Client: The target is the VRR-NUC domain-containing protein from Psychrobacter: MPAKSEDDIQISIIKWAVLQKYKGRTLDYYIVHVPNGGYRKGREGAKLKRMGVQAGYPDLILDIPKGGYHGLRIELKKPKGSVTRDNQKQRIAALIDEGYYAEVCKGFQDTTQTIKRYMAGELLITDKQGEYCD

The starting nanobody, numbered sequentially along its chain: QVQLQESGGGLVQAGGSLRLSCAASGTTVSFPVSGWYRQAPGKQREWVAGINNGGGANYADFVKGRFTISRDNAKNTVFLQMNSLKPEDTAVYYCNRPYREGWRIVAPWGKGTQVTVSS

Predicted starting complex, target first:
Amino acid sequence: MPAKSEDDIQISIIKWAVLQKYKGRTLDYYIVHVPNGGYRKGREGAKLKRMGVQAGYPDLILDIPKGGYHGLRIELKKPKGSVTRDNQKQRIAALIDEGYYAEVCKGFQDTTQTIKRYMAGELLITDKQGEYCD
Amino acid sequence: QVQLQESGGGLVQAGGSLRLSCAASGTTVSFPVSGWYRQAPGKQREWVAGINNGGGANYADFVKGRFTISRDNAKNTVFLQMNSLKPEDTAVYYCNRPYREGWRIVAPWGKGTQVTVSS
């Protein structure tokens, strides 16, 4: 079976989030996709940049504060063969400095487990202390 | 490398107050987020309160209204003011102060301070 794309993995994450209850809604209500996935050239790319599209911004935003963090930001990657780019690293570092939990997550399971731990406040207890995905 | 030291624990009667401190040494790093956790015997460690570098704080439901987290950035120290203590608050209290190393989070733990609340 061919490996799932990042888009397919993200669709699966949103389908999972629709099934998670939070404060009278489902969790997907609080998850926003940042559409950074494709290249646009010329006039259309320039317009998107003027509209505030930010290269390297993490793919997913979770707008619920937990554990002292302002929110969760996830750069989604395929489980194998993926590389975190310099602009993605720079954006993640800036978000961490501002008190967001920002992380690279590889695949469906890593991402949904990270979201679950974040929502439980467990990221400060059981997270990837001293260990990084790359 | 970063060392965290909790202090301020002790034995106190129910209804009493304690103020915990968590000092960081061996570093000048900024901690954008800091949190207090506790672990009672035979139980999993649980989150109590968290604070960001702007002073925004949030609390677990079971302690909200009795505890106040605060920070002193000049002393690189985070505090937990615990009022109206109950026997159920008996636990070892830990601080955890994540900080950025490169583009990743490093999340050191302190050694803990014992809080014992007698009835």

Consultant: Every structure and binding outcome here is a computed prediction, untested by experiment.

Client: The first round is V33F, in the binder's CDR1, where valine rests against target G68, Y69 and G99. Does it undermine what the parent sequence does well?

Consultant: Yes, it is predicted to undermine it, so V33 stays. No reliable pose emerges. Glycines let a partner come close to the backbone, and a phenyl ring is probably too bulky for that fit.

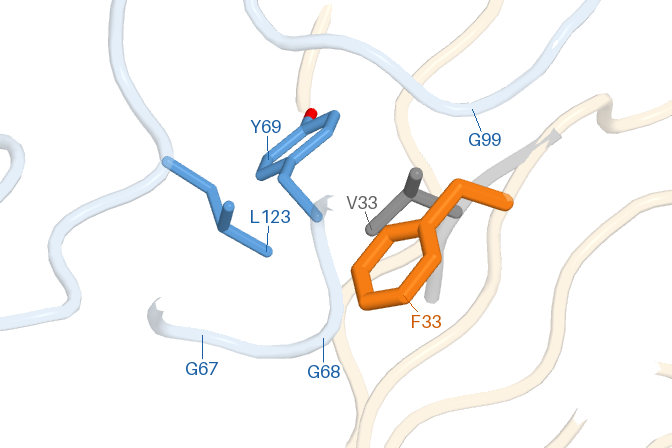
V33F beside target G67, G68, Y69 and G99, with the old side chain gray, the new one orange and target residues blue. The close-ups each come from a single predicted structure, whose polar contacts are dashed; a bond that most other predictions lack is treated as absent in the text.

Client: Evaluate V33Y, replacing the same valine against target G68, Y69 and G99: better binder, worse or equivalent?

Consultant: A worse binder in the prediction, again without a trustworthy pose. Adding a hydroxyl does not rescue the ring, which suggests size is the problem. We keep valine.

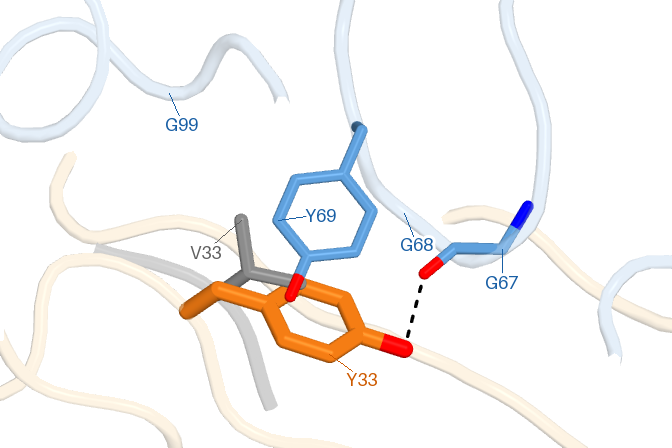
V33Y with target G67, G68, Y69 and G99.

Client: Binder P32, also in CDR1, only grazes target I96, D97 and G99. Does P32V strengthen or weaken the complex?

Consultant: It is predicted to strengthen it, and joins the parent sequence. V32 packs against target I96, though binder V33 loses touch with G99. A branched hydrophobic side chain plausibly suits that isoleucine, and removing proline may let the loop settle.

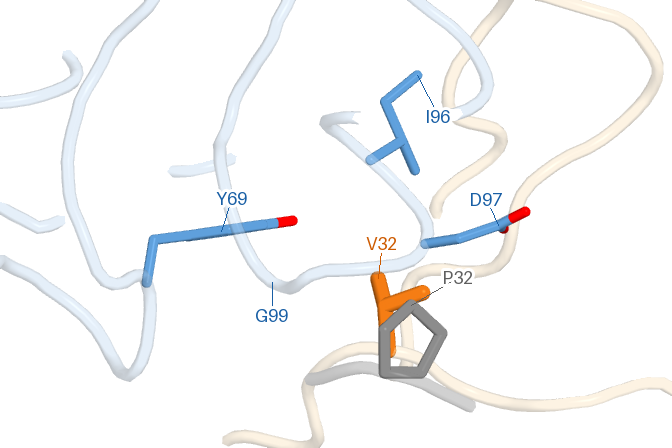
P32V with target Y69, I96, D97 and G99.

Client: In CDR3, binder R104 lies against target Y132. Following R104Q, how does the binder compare with the parent sequence?

Consultant: It is expected to bind comparably, and R104 stays. Glutamine also lies against Y132, while binder P98 picks up target L124. The positive charge seems dispensable here.

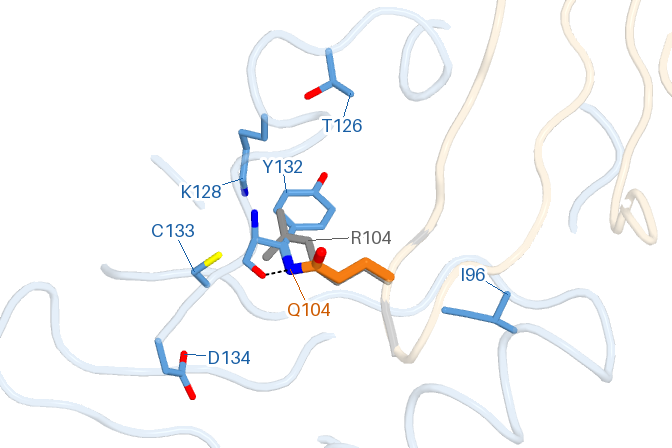
R104Q with target residues including T126, Y132 and C133.

Client: Binder N53, in CDR2, just brushes target D97. If we introduce N53Y, should we expect improvement?

Consultant: No, expect a decline, so we retain asparagine. The tyrosine finds no lasting partner, although binder W103 gains contact with target Y132. The contacts don't explain the drop.

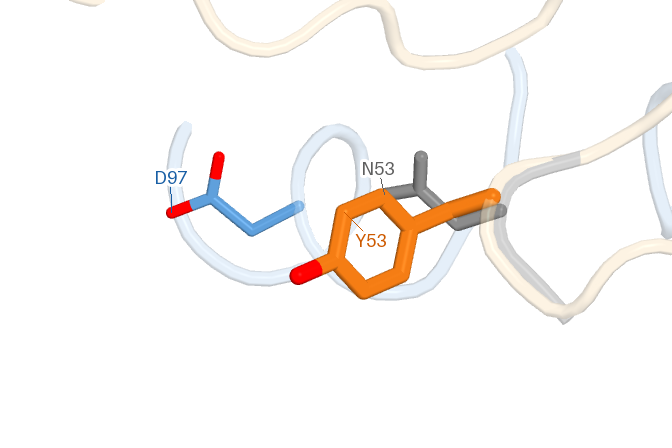
N53Y with target D97.

Client: With V32 beside it, binder V33 now touches target G68 and Y69. Does V33F undermine this parent sequence?

Consultant: Yes, the predicted binding is far worse, with no dependable pose. The changed neighbor apparently makes no room for a ring, and V33 remains.

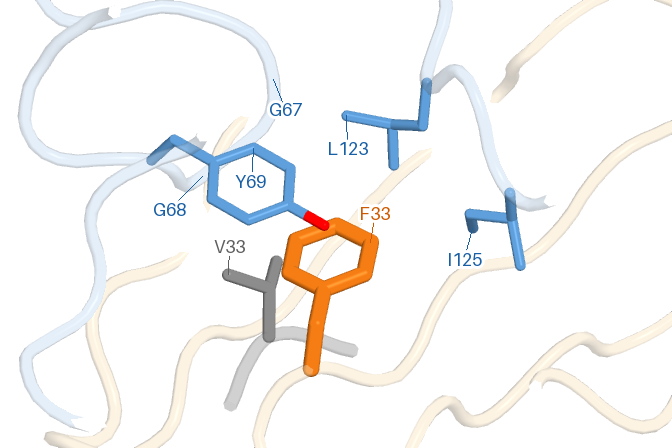
V33F with target G67, G68, Y69, L123 and I125.

Client: Binder A107, in CDR3, sits against target I125. Evaluate A107Y: better, worse or equivalent?

Consultant: Worse, by the prediction, so alanine stays. The tyrosine hydrogen-bonds to target Y101 and packs against it and L124. Binder Y37, N96 and P98 also reach L124, while P98 loses target Y69. The ring may rearrange the surrounding packing at a cost the added contacts don't repay.

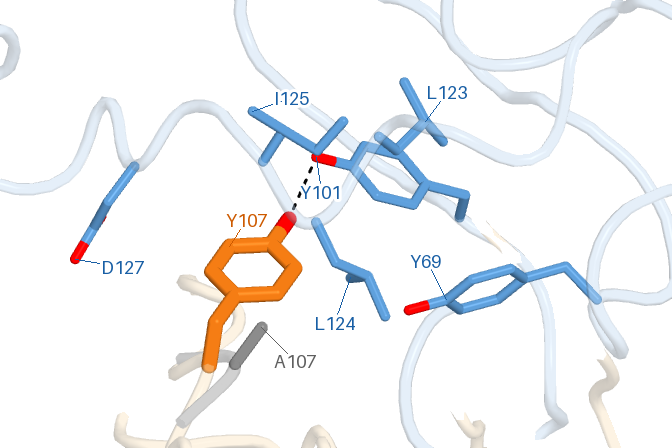
A107Y with target Y69, Y101, L124 and I125.

Client: Binder N58, in CDR2, makes only glancing contact with target G68. Does N58Y strengthen or weaken the complex?

Consultant: It strengthens the modelled complex and is carried forward. Y58 packs against G68. A flat ring can lie over the exposed backbone of a glycine, and this position presumably has room for one.

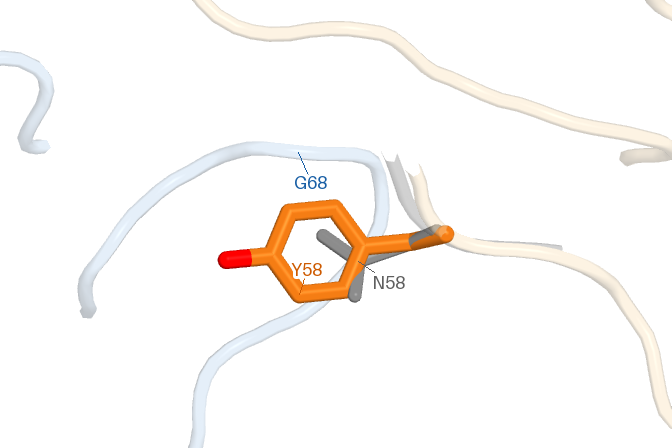
N58Y with target G68.

Client: Next is N96Q+R100K+A107I, all in CDR3. Binder N96 and A107 have no stable contacts in this parent sequence. R100 packs against target A93, I96 and D97, forming a salt bridge with D97. How does the result compare?

Consultant: It is predicted to bind worse, and none of the swaps is kept. Q96 packs against target L124 and hydrogen-bonds to its backbone, I107 meets L124 and T126, and K100 preserves arginine's contacts. Those contacts don't account for the decline, and this round cannot single out a swap.

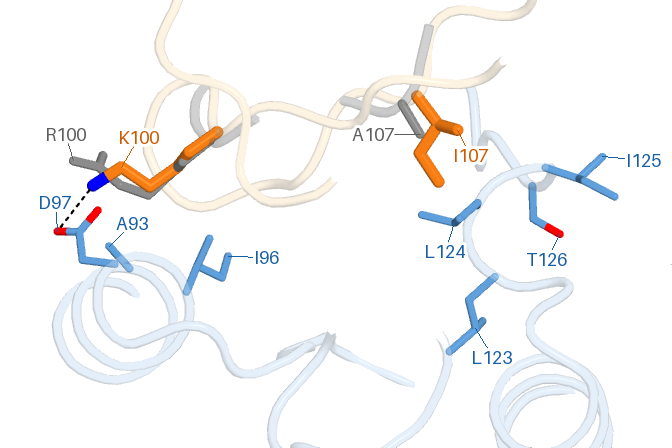
R100K+A107I with target A93, I96, D97, L124 and T126.

Client: Binder N52, in CDR2, rests on target G68. Should we expect N52Q to improve things?

Consultant: No, a decline is expected, and N52 stays. Glutamine packs against target G68 and H70, hydrogen-bonding to H70 and the G68 backbone, but binder Y58 loses its contact with G68. The longer side chain may gain its bonds by displacing a useful neighbor.

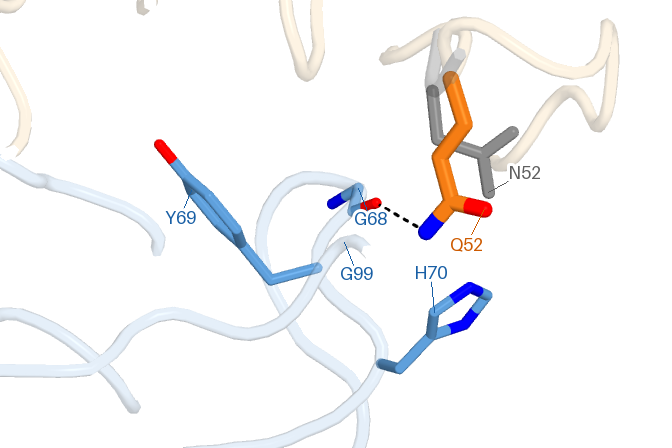
N52Q with target G68, Y69, H70 and G99.

Client: What about R100K alone? The binder's arginine lies along target A93 and I96 and pairs with D97. Does the swap undermine the parent sequence?

Consultant: Yes, predicted binding falls, so we keep R100. Lysine retains the same partners and the salt bridge, leaving the cause unclear. Arginine's broad, flat guanidinium group may fit this helix better. This swap could also have contributed to the decline with N96Q+R100K+A107I.

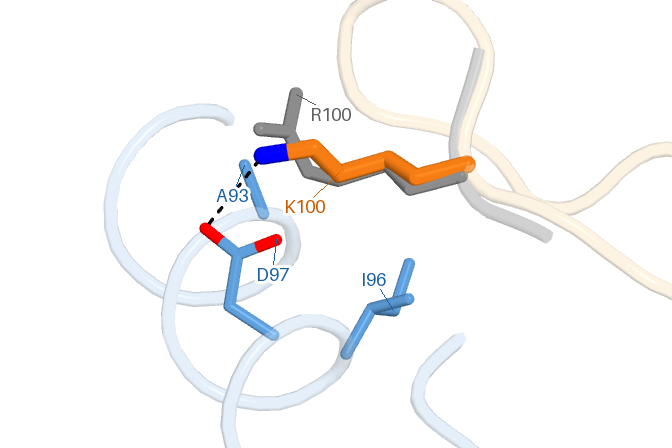
R100K with target A93, I96 and D97.

Client: Evaluate N96Y+E101I+G102D in CDR3. Binder N96 and E101 have no consistent contact, and G102 grazes target A93. Better, worse or equivalent?

Consultant: A better binder in the prediction, and all three enter the parent sequence. Y96 hydrogen-bonds to the backbone of target G67 and packs against G67, L124 and I125. Binder I101 still finds no steady partner, and D102 only grazes A93. Elsewhere, binder A107 gains target I125, Y37 and W47 lose target G121, and W103 loses target T84. The tyrosine looks the likeliest contributor, though this round doesn't isolate it.

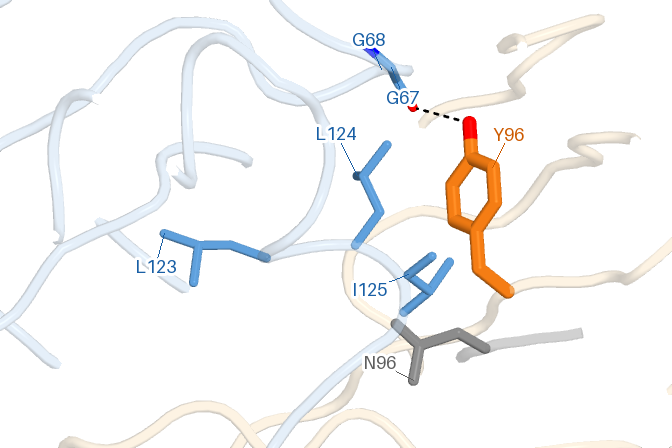
N96Y with target G67, G68, L124 and I125.

Client: Now V33Y+Y96F+A107L. Binder V33 touches target G68 and Y69, Y96 bridges G67 to L124 and I125, and A107 meets I125, T126 and D127. Does this strengthen or weaken the complex?

Consultant: It greatly weakens the predicted complex, leaving no credible pose, and is discarded. V33Y was unfavorable alone and may be enough to explain this. Phenylalanine also lacks the hydroxyl for the G67 bond, and leucine may crowd its site, but we can't separate these effects.

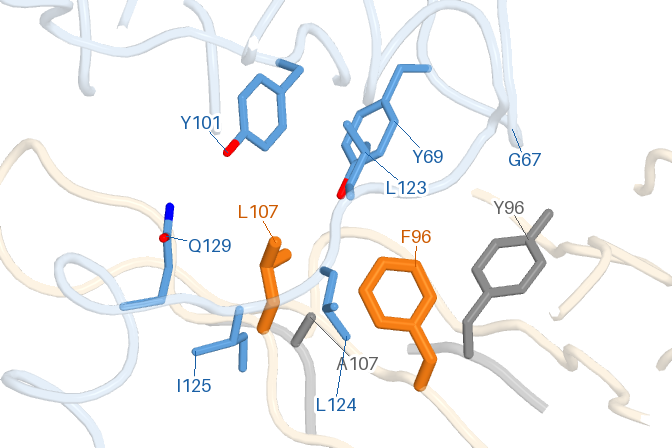
Y96F+A107L with target G67, Y69, L124 and I125.

Client: Binder R104 still leans on target Y132. Following R104P, how does the binder compare?

Consultant: It is predicted to bind far worse, with no reliable pose, so arginine stays. Since glutamine was tolerated, lost charge is an unlikely cause. Proline removes a backbone NH and restricts the chain, which may distort CDR3.

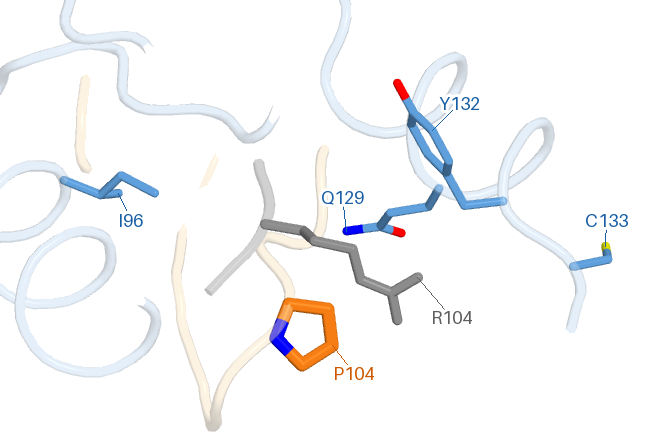
R104P with target I96, Q129, Y132 and C133.

Client: Binder Y96 hydrogen-bonds to target G67 and packs against it, L124 and I125. If we introduce Y96N, should we expect improvement?

Consultant: No, expect a steep decline; we keep Y96. Asparagine only skims target L123 and I125, and the pose shifts. Binder Y37 loses target I125, and I105 loses target Y69. With I101 and D102 still present, this isolates the tyrosine, which appears to anchor the binder by linking two parts of the target.

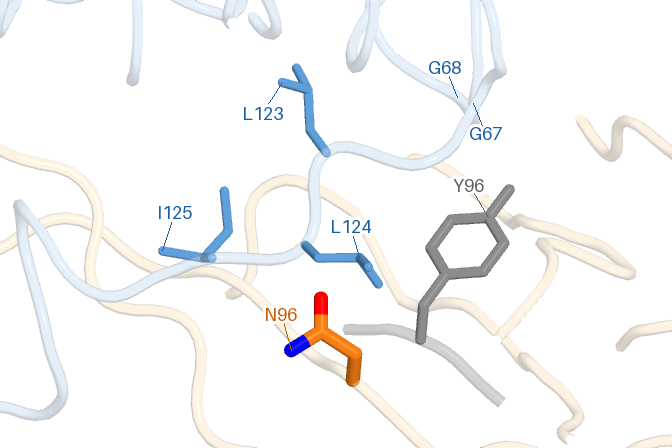
Y96N with target G67, G68, L123, L124 and I125.

Client: Binder I105, in CDR3, nestles against target Y69, I96 and Y101. Does I105V undermine the parent sequence?

Consultant: No, it keeps pace in the prediction, and I105 stays. Valine loses Y69 but holds I96 and Y101, which suggests that a slightly shorter hydrophobic side chain covers the essential surface.

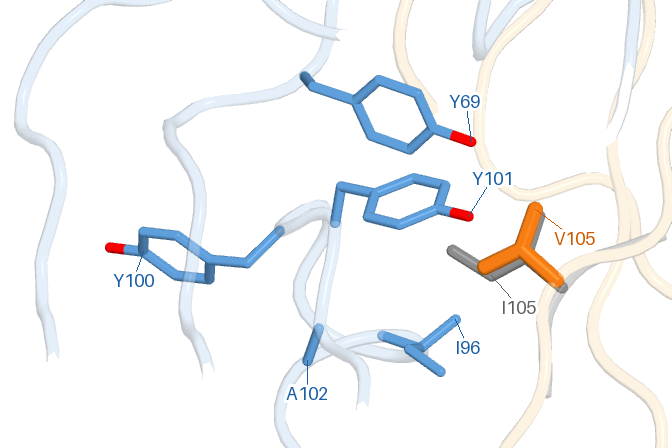
I105V with target Y69, I96 and Y101.

Client: Which design comes out best overall?

Consultant: The one carrying P32V+N58Y+N96Y+E101I+G102D. It is predicted to bind far better than the start, with moderate confidence in the modelled interface.

Its sequence: QVQLQESGGGLVQAGGSLRLSCAASGTTVSFVVSGWYRQAPGKQREWVAGINNGGGAYYADFVKGRFTISRDNAKNTVFLQMNSLKPEDTAVYYCYRPYRIDWRIVAPWGKGTQVTVSS

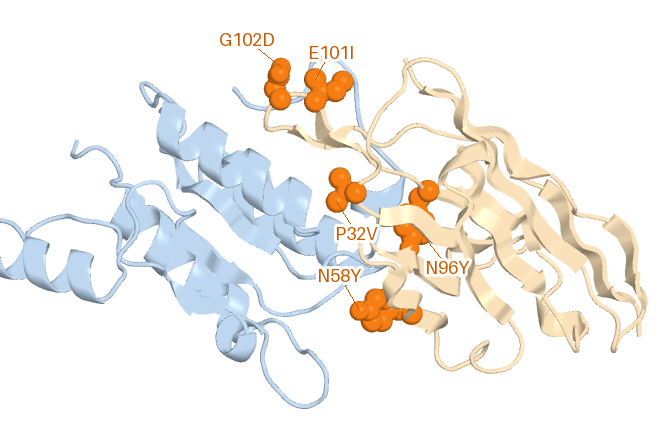
The whole final complex, with the target pale blue, the binder pale orange and side chains that differ from the start as orange spheres.

Client: What does this target want from a binder?

Consultant: The predictions favor tyrosine at binder position 96, hydrogen-bonding to the target's G67 backbone while packing on L124 and I125. They favor compact valines at 32 and 33, the first against target Y69, I96 and G99, the second against G68 and Y69. At 100 they prefer arginine to lysine for pairing with target D97. Position 105 accepts isoleucine or valine against target I96 and Y101, and 104 accepts arginine or glutamine against Y132.

In CDR2 they favor asparagine at 52, beside target H70, and tyrosine at 58, although its G68 contact is not evident in the final model. Binder W103 covers target K89 and I92, framework Y37 and R45 meet I125, and W47 meets G67, but none of these was varied. Binder I101 and D102 have no demonstrated benefit of their own.

The predictions argue against aromatic rings at binder 33, tyrosine at 53 or 107, glutamine at 52 and proline at 104. Extra hydrogen bonds alone are a poor guide here, since both A107Y and N52Q add them and are still predicted to bind worse.